Client: The target is 6-carboxy-5,6,7,8-tetrahydropterin synthase, from Pseudomonadota.
Target sequence: MTAIYTMKVVTDFAAAHALRDYPGDCARVHGHNWKVEVEVRASALNDIGMGMDFKDIKAATKDIIGKLDHQHLNEIPPFDRLNPTAENIAAHLFAELKTRLNNDVIRVQQVTLWETERACVSYTETNTVETV
Starting binder sequence: NGEEEEEMEEYNREMSSEIIEWINEVGEEDPELAEILFKILFKLMKNEKFLEKMFKGGMTAEEMKKLLLKLAEEAMANQ

Co-folded model of the target and the binder:
């Protein structure tokens, strides 16, 4: 029987974006205080009984979002070519976090990105550790 | 110190939040101005000397809006 632990950290960044080829008002530049929720799954604990230190999850997240913070996203990679929708931003954050954090017992489970207090997108991948 | 640094970070976050909401409102009528205002805001909010001066001087959101509009006017005059 395998216990699963999910650690969650929350952080934020400020950025502006404009949606390319959108036929409505969202094609104009506008800014958000983006809230980022990162969920990391552990299938085992380390020697002191921790899945992954919250400090390490937060540090990795801040390193990634620090490149987005106080930026016009349309001007920076990958959003200089990829439309900076909340979906694409969430997927980008997930991919970057996966590279930094995943190992045999740790798996990035989900990124939730709040565009406003009332609207968010959650990104997860179903073909992850669960099928192994 | 750690407490002052954390207090300054919260102040900066609150300022950015209020100014971003205001620039969004500007953009409803004048998208080109909003784009300029975001560029200026983001440059200022990444300047450590400015951030320290803003925090220690107790700059209000209204004072920040006036500063941004002044700088935007100067930027547009270069077009």
């Amino acid at each position: 029987m395998t216990a699963i632990y999910t650690m969650k950290v929350v952080t934020d960044f400020a950025a502006a974006h404009a949606l390319r080829d959108y036929p409505g008002d969202c094609a104009r530049v506008h800014g958000h205080n983006w809230k980022v929720e990162v969920e990391v799954r552990a299938s085992a604990l380390n020697d002191i009984g921790m899945g992954m230190d919250f400090k390490d999850i937060k540090a990795a997240t801040k390193d990634i979002i620090g490149k987005l913070d106080h930026q016009h996203l349309n001007e920076i990679p990958p959003f200089d070519r990829l439309n900076p929708t909340a979906e694409n931003i969430a997927a980008h954050l997930f991919a970057e976090l996966k590279t930094r954090l995943n190992n045999d017992v740790i798996r990035v489970q989900q990124v939730t990105l709040w565009e406003t207090e009332r609207a968010c997108v959650s990104y997860t991948e179903t073909n992850t550790v669960e099928t192994v | 110190n750690g407490e002052e640094e954390e207090e300054m970070e919260e102040y900066n976050r609150e300022m950015s939040s209020e100014i971003i909401e205001w620039i969004n409102e500007v953009g409803e009528e004048d998208p080109e101005l909003a784009e300029i205002l975001f560029k200026i805001l983001f440059k200022l909010m990444k300047n450590e000397k400015f951030l320290e001066k803003m925090f220690k001087g107790g700059m209000t959101a209204e004072e920040m809006k006036k500063l941004l509009l002044k700088l935007a006017e100067e930027a547009m005059a270069n077009q």
All structures and binding effects discussed here are computed, not measured, and may be mistaken.
The first round applies S17->R + E35->I + F38->I to the binder. What do the old residues touch, and what follows?

Consultant: S17, on the binder's first helix, hydrogen-bonds to target N33. On the second helix, E35 packs against target V29, while F38 covers target A16, V29, H30 and G31. The triple substitution is predicted to bind worse than the start, which stays the running best. R17 gains a salt bridge with target D12 and I35 still meets V29, but I38 keeps only A16. Losing the broad aromatic ring is a likely cause, though the round doesn't separate the three.

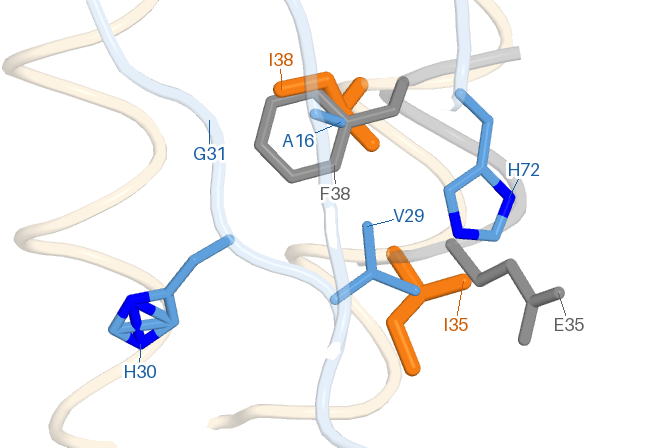
F38->I and E35->I, old side chains gray, new ones orange, with target A16, V29, H30, G31 and H72 in blue. Throughout, dashed lines are the polar contacts of just the one model drawn; the text counts only contacts that most of the models share.

Client: Next, from the same start, R13->A + N24->T + F42->N. What is at stake?

Consultant: On helix 1, R13 forms a salt bridge with target D12, and N24 packs on target H30 and hydrogen-bonds to the backbone of G31. On helix 2, F42 packs on target A15, A16, H70 and Q71. Together, these substitutions are expected to reduce affinity by a large margin, so the start remains the running best. The new side chains can't be placed reliably, so there are no new contacts to describe. A charge and an aromatic ring disappear at once, which may explain the drop, but no single substitution can be blamed.

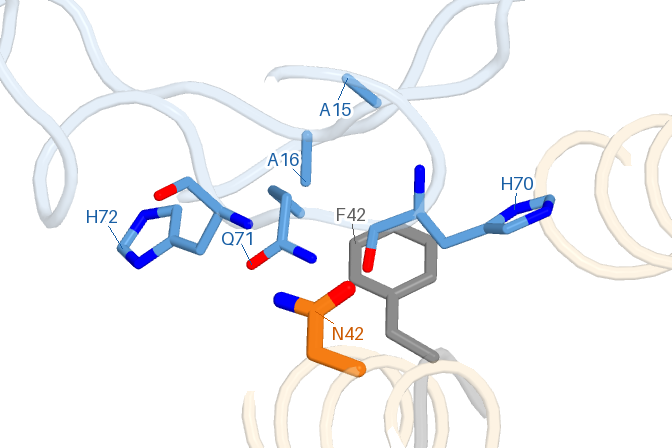
F42->N, with target A15, A16, H70, Q71 and H72.

Client: Then K39->R alone, on helix 2. Does K39 touch the target?

Consultant: Not in any lasting way. The substitution is predicted to bind about as well as the start, which is kept. R39 does form a salt bridge with target E75, so the modelled contact improves without a matching change in the outcome. The contacts don't explain why.

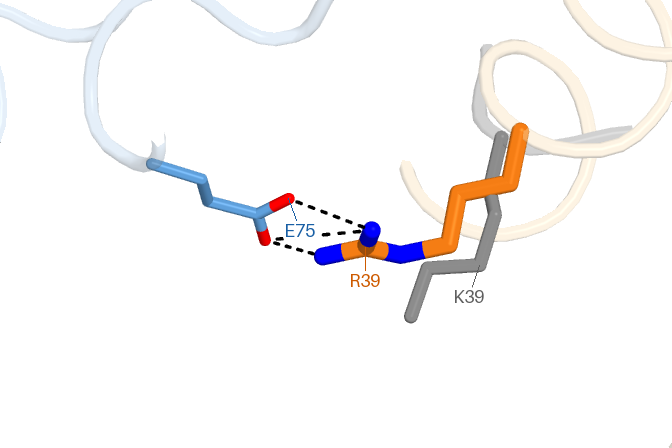
K39->R, with target E75.

Client: S16->D is next, on helix 1. What does the serine do?

Consultant: It hydrogen-bonds to target H70. With aspartate there, the binder is predicted to bind better, and S16->D becomes the running best. D16 keeps the hydrogen bond and also packs on target A14 and H70. An acid probably suits a histidine neighbor, particularly if that histidine carries some positive charge.

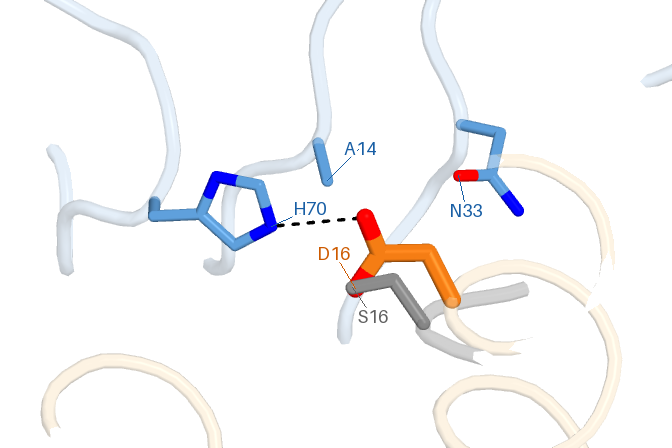
S16->D, with target A14, N33 and H70.

Client: On that new running best, take I20->V, also on helix 1. What does I20 cover?

Consultant: Target G31 and H32. Affinity is expected to stay level, and the running best is unchanged. V20 covers the same residues, so the slightly smaller greasy side chain seems to suffice. Elsewhere, binder E9 now pairs with target K62, and R13 reaches target D69 and the backbone of D12, yet these gains bring no clear predicted benefit.

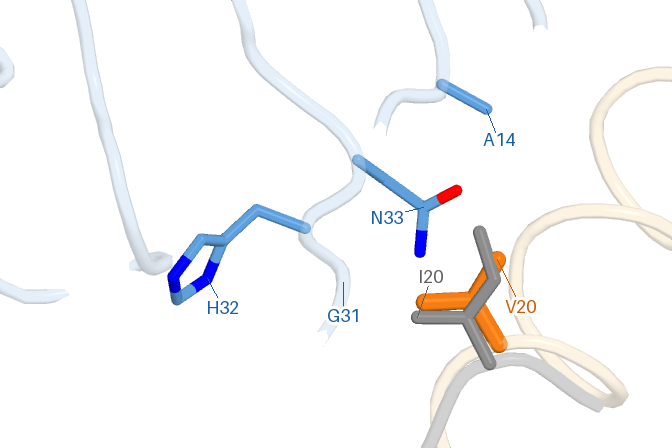
I20->V, with target A14, G31, H32 and N33.

Client: K39->R comes back, now alongside D16. Is K39 still without a steady contact?

Consultant: It is. Again the prediction shows no real difference, and the running best stands. R39 pairs with target E75 and here also packs on target H72. Arginine looks well tolerated, but its extra contacts alone don't shift the outcome.

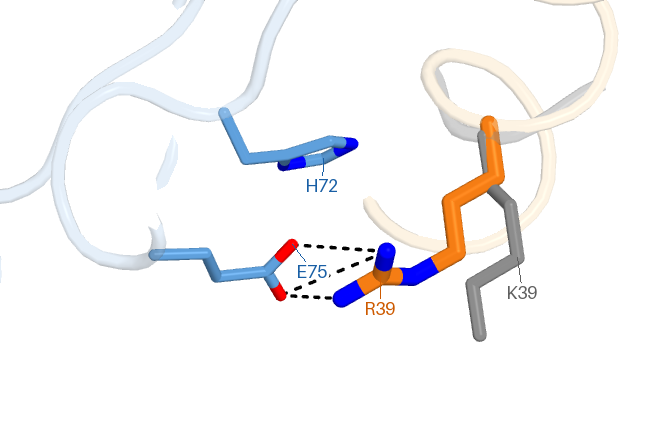
K39->R on the S16->D background, with target H72 and E75.

Client: What about P31->V, at helix 2, where the proline packs on target R28?

Consultant: The binder is predicted to hold on about equally well, so P31 stays in the running best. V31 packs on R28 too. One small nonpolar side chain apparently stands in for the other.

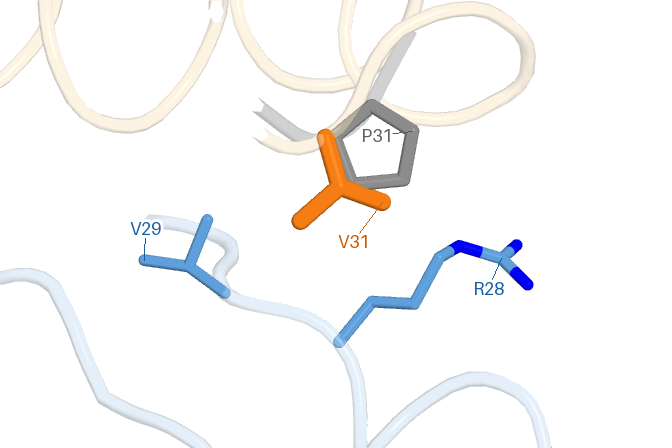
P31->V, with target R28 and V29.

Client: And A34->G, on the same helix?

Consultant: A34 makes only slight contact with target V29. Its removal is expected to leave affinity much the same, and the running best doesn't change. G34 has no steady contact, but there was little to lose.

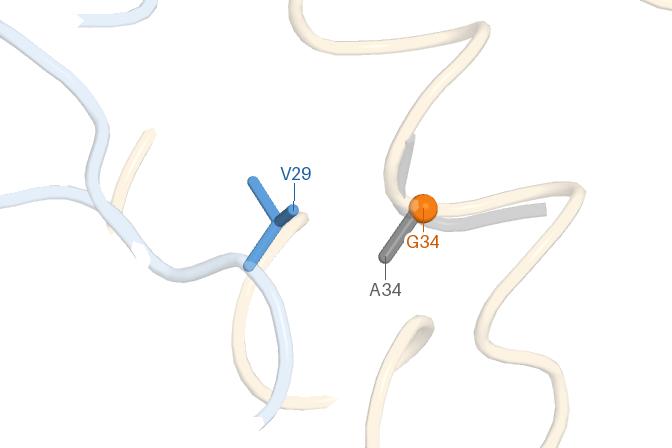
A34->G, with target V29.

Client: R13->K keeps the positive charge on helix 1. What does R13 do in this background?

Consultant: It packs on target D12 and forms a salt bridge with it. The lysine version is predicted to be on a par with the running best, which is retained. K13 preserves the salt bridge but not the packing. Here, the charge is probably what counts.

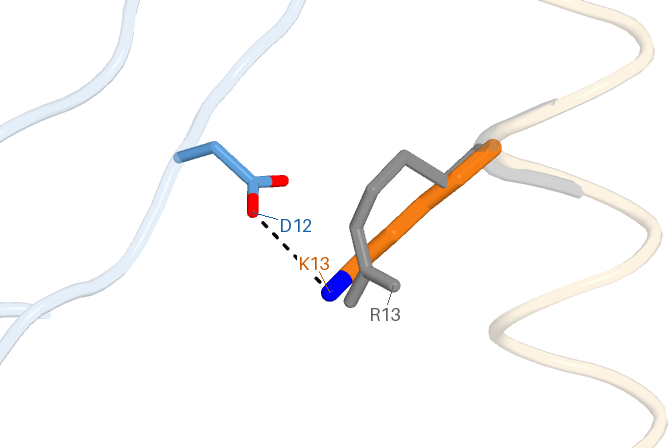
R13->K, with target D12.

Client: The next round combines S17->D + E35->R + M45->V. Which contacts are exposed to change?

Consultant: S17 hydrogen-bonds to target N33, E35 packs on target V29, and M45, farther along helix 2, packs on target H70. The combination is predicted to bind worse, so it is dropped. D17 keeps the bond to N33 and V45 still packs on H70, while R35 hardly meets V29. Placing a long charged side chain beside a valine may contribute, but the round can't single it out.

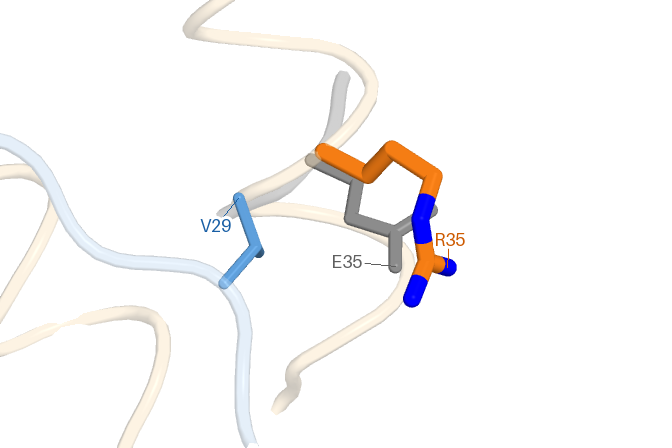
E35->R, with target V29.

Client: Now R13->V + D16->T + M45->N. What do these residues contribute beforehand?

Consultant: R13 pairs with target D12, D16 packs on target A14 and H70 and hydrogen-bonds to H70, and M45 packs on H70. The trio is expected to reduce affinity severely, and the running best stays. V13 and T16 make only faint contacts. N45 keeps its packing and adds a hydrogen bond to H70, while E9 gains target K62 and I20 gains target A14. None of that compensates. Removing the charges at 13 and 16 is a plausible cause, though the substitutions came together.

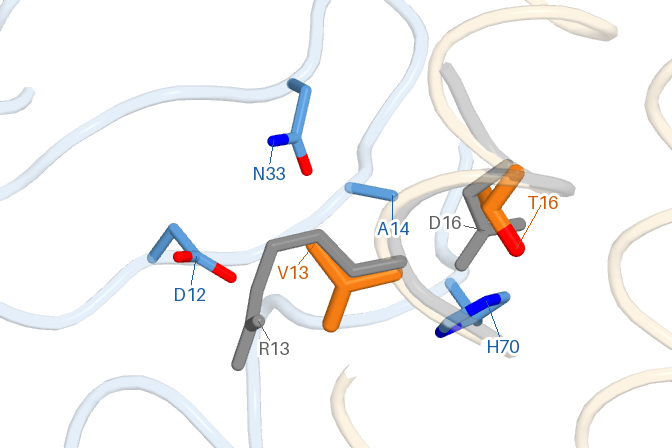
D16->T and R13->V, with target D12, A14, N33 and H70.

Client: M45->Q by itself, then. M45 packs on target H70; does glutamine do the same job?

Consultant: It packs there too, yet the design is predicted to bind worse and isn't carried forward. Glutamine is more polar than methionine, which may make it a poorer partner for the histidine's ring. R13 also loses its packing on target D12.

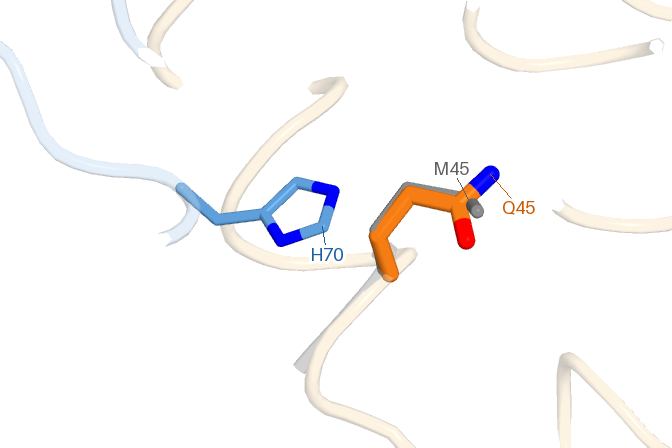
M45->Q, with target H70.

Client: F42->H swaps one ring for another on helix 2. What does F42 hold?

Consultant: Target A15, A16, H70 and Q71. Histidine in its place is expected to reduce affinity, leaving the running best as it was. H42 still packs on H70 and Q71 but loses both alanines, and D16 no longer packs on H70. The smaller, more polar ring is probably a weaker match for the alanines.

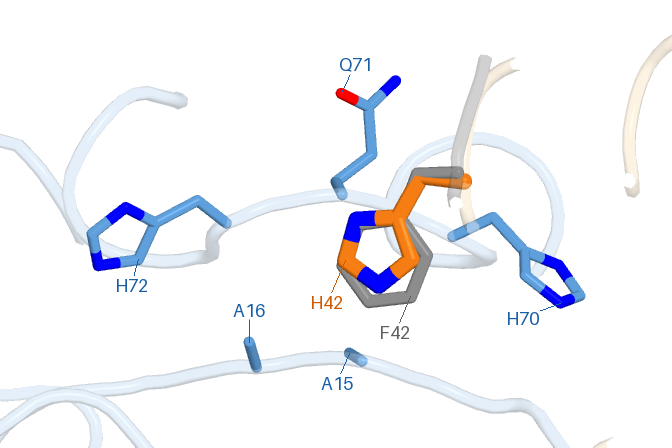
F42->H, with target A15, A16, H70, Q71 and H72.

Client: S17->R + I20->V + K39->R come together next. What is there before?

Consultant: S17 hydrogen-bonds to target N33, I20 packs on target G31 and H32, and K39 has no steady contact. The set is predicted to bind better and becomes the running best. R17 pairs with target D12 and packs on N33, V20 keeps its contacts, and R39 meets target E75 and H72. E9 pairs with target K62, and R13 reaches D69 as well as D12. Added positive charge near target acids is the likely theme. I20->V and K39->R were each neutral alone, so S17->R or the combination may matter, but S17->R was never tried alone.

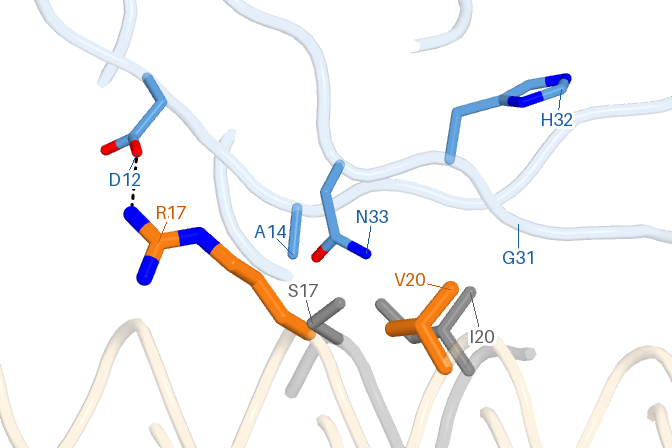
I20->V and S17->R, with target D12, A14, G31, H32 and N33.

Client: On this running best, R13->K is tried again. What does R13 now touch?

Consultant: It packs on target D12, forms salt bridges with D12 and D69, and hydrogen-bonds to the backbone of D12. This time lysine is predicted to bind worse, and R13 is kept. K13 holds D12 but not D69, and R17 loses its contacts with D12 and N33. Arginine's larger charged group probably serves this acidic pair better.

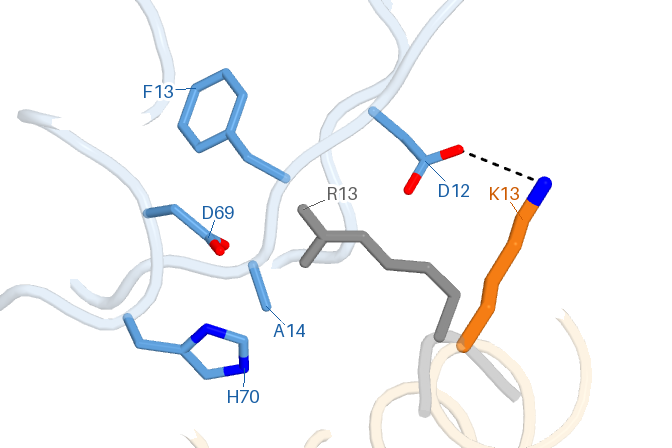
R13->K on the newer background, with target D12, F13, A14, D69 and H70.

Client: And R13->K + E29->K + A61->P?

Consultant: R13 has the contacts just described; E29, at helix 1, and A61, on helix 4, have no steady ones. This too is expected to reduce affinity, so the running best holds. K13 again keeps D12 and loses D69, R17 loses its salt bridge with D12, and K29 and P61 touch nothing steadily. R13->K alone already did harm, so the other substitutions' effects remain unclear.

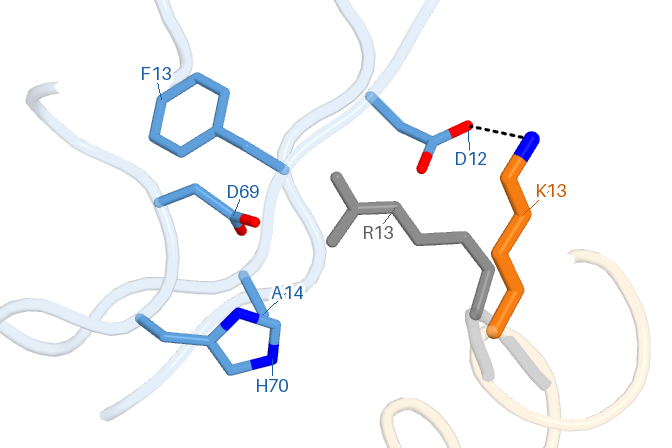
R13->K, from the round with E29->K and A61->P, with target D12, F13, A14, D69 and H70.

Client: Which design ends up best overall?

Consultant: The one carrying S16->D + S17->R + I20->V + K39->R, predicted to bind far better than the start.
Final binder sequence: NGEEEEEMEEYNREMDREIVEWINEVGEEDPELAEILFRILFKLMKNEKFLEKMFKGGMTAEEMKKLLLKLAEEAMANQ

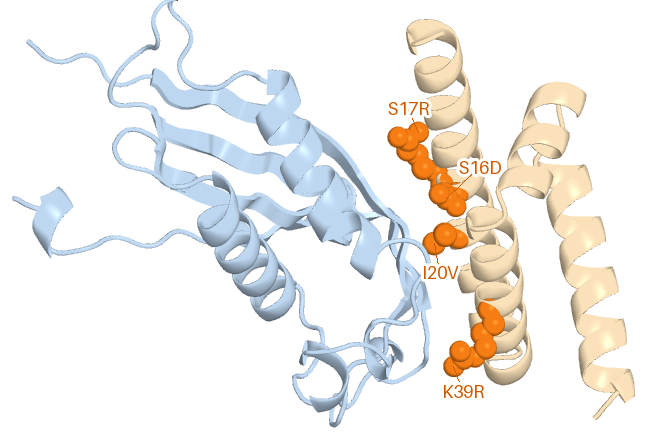
The whole final complex, target pale blue and binder pale orange, with side chains that differ from the start as orange spheres.

Client: What does this target want from a binder?

Consultant: The predictions favor positive charge facing target D12 and D69: arginine at 13, and probably at 17, although R17 also appeared in a losing combination. At 16, they favor an acid beside target H70. At 42, they favor phenylalanine over target A15, A16, H70 and Q71, since histidine alone did worse. F38 probably plays a similar role over A16, V29, H30 and G31, but its only replacement came in a group. Methionine suits 45, next to H70; glutamine alone did worse.

Position 20 accepts isoleucine or valine, 39 accepts lysine or arginine, and 31 and 34 tolerate small nonpolar changes. N24, which bonds to the backbone of G31, seems worth keeping, though it was only tested in a group. What to avoid is stripping charge from 13 or putting polar side chains at 42 and 45. Position 35 stays unresolved, because both its replacements came in losing combinations.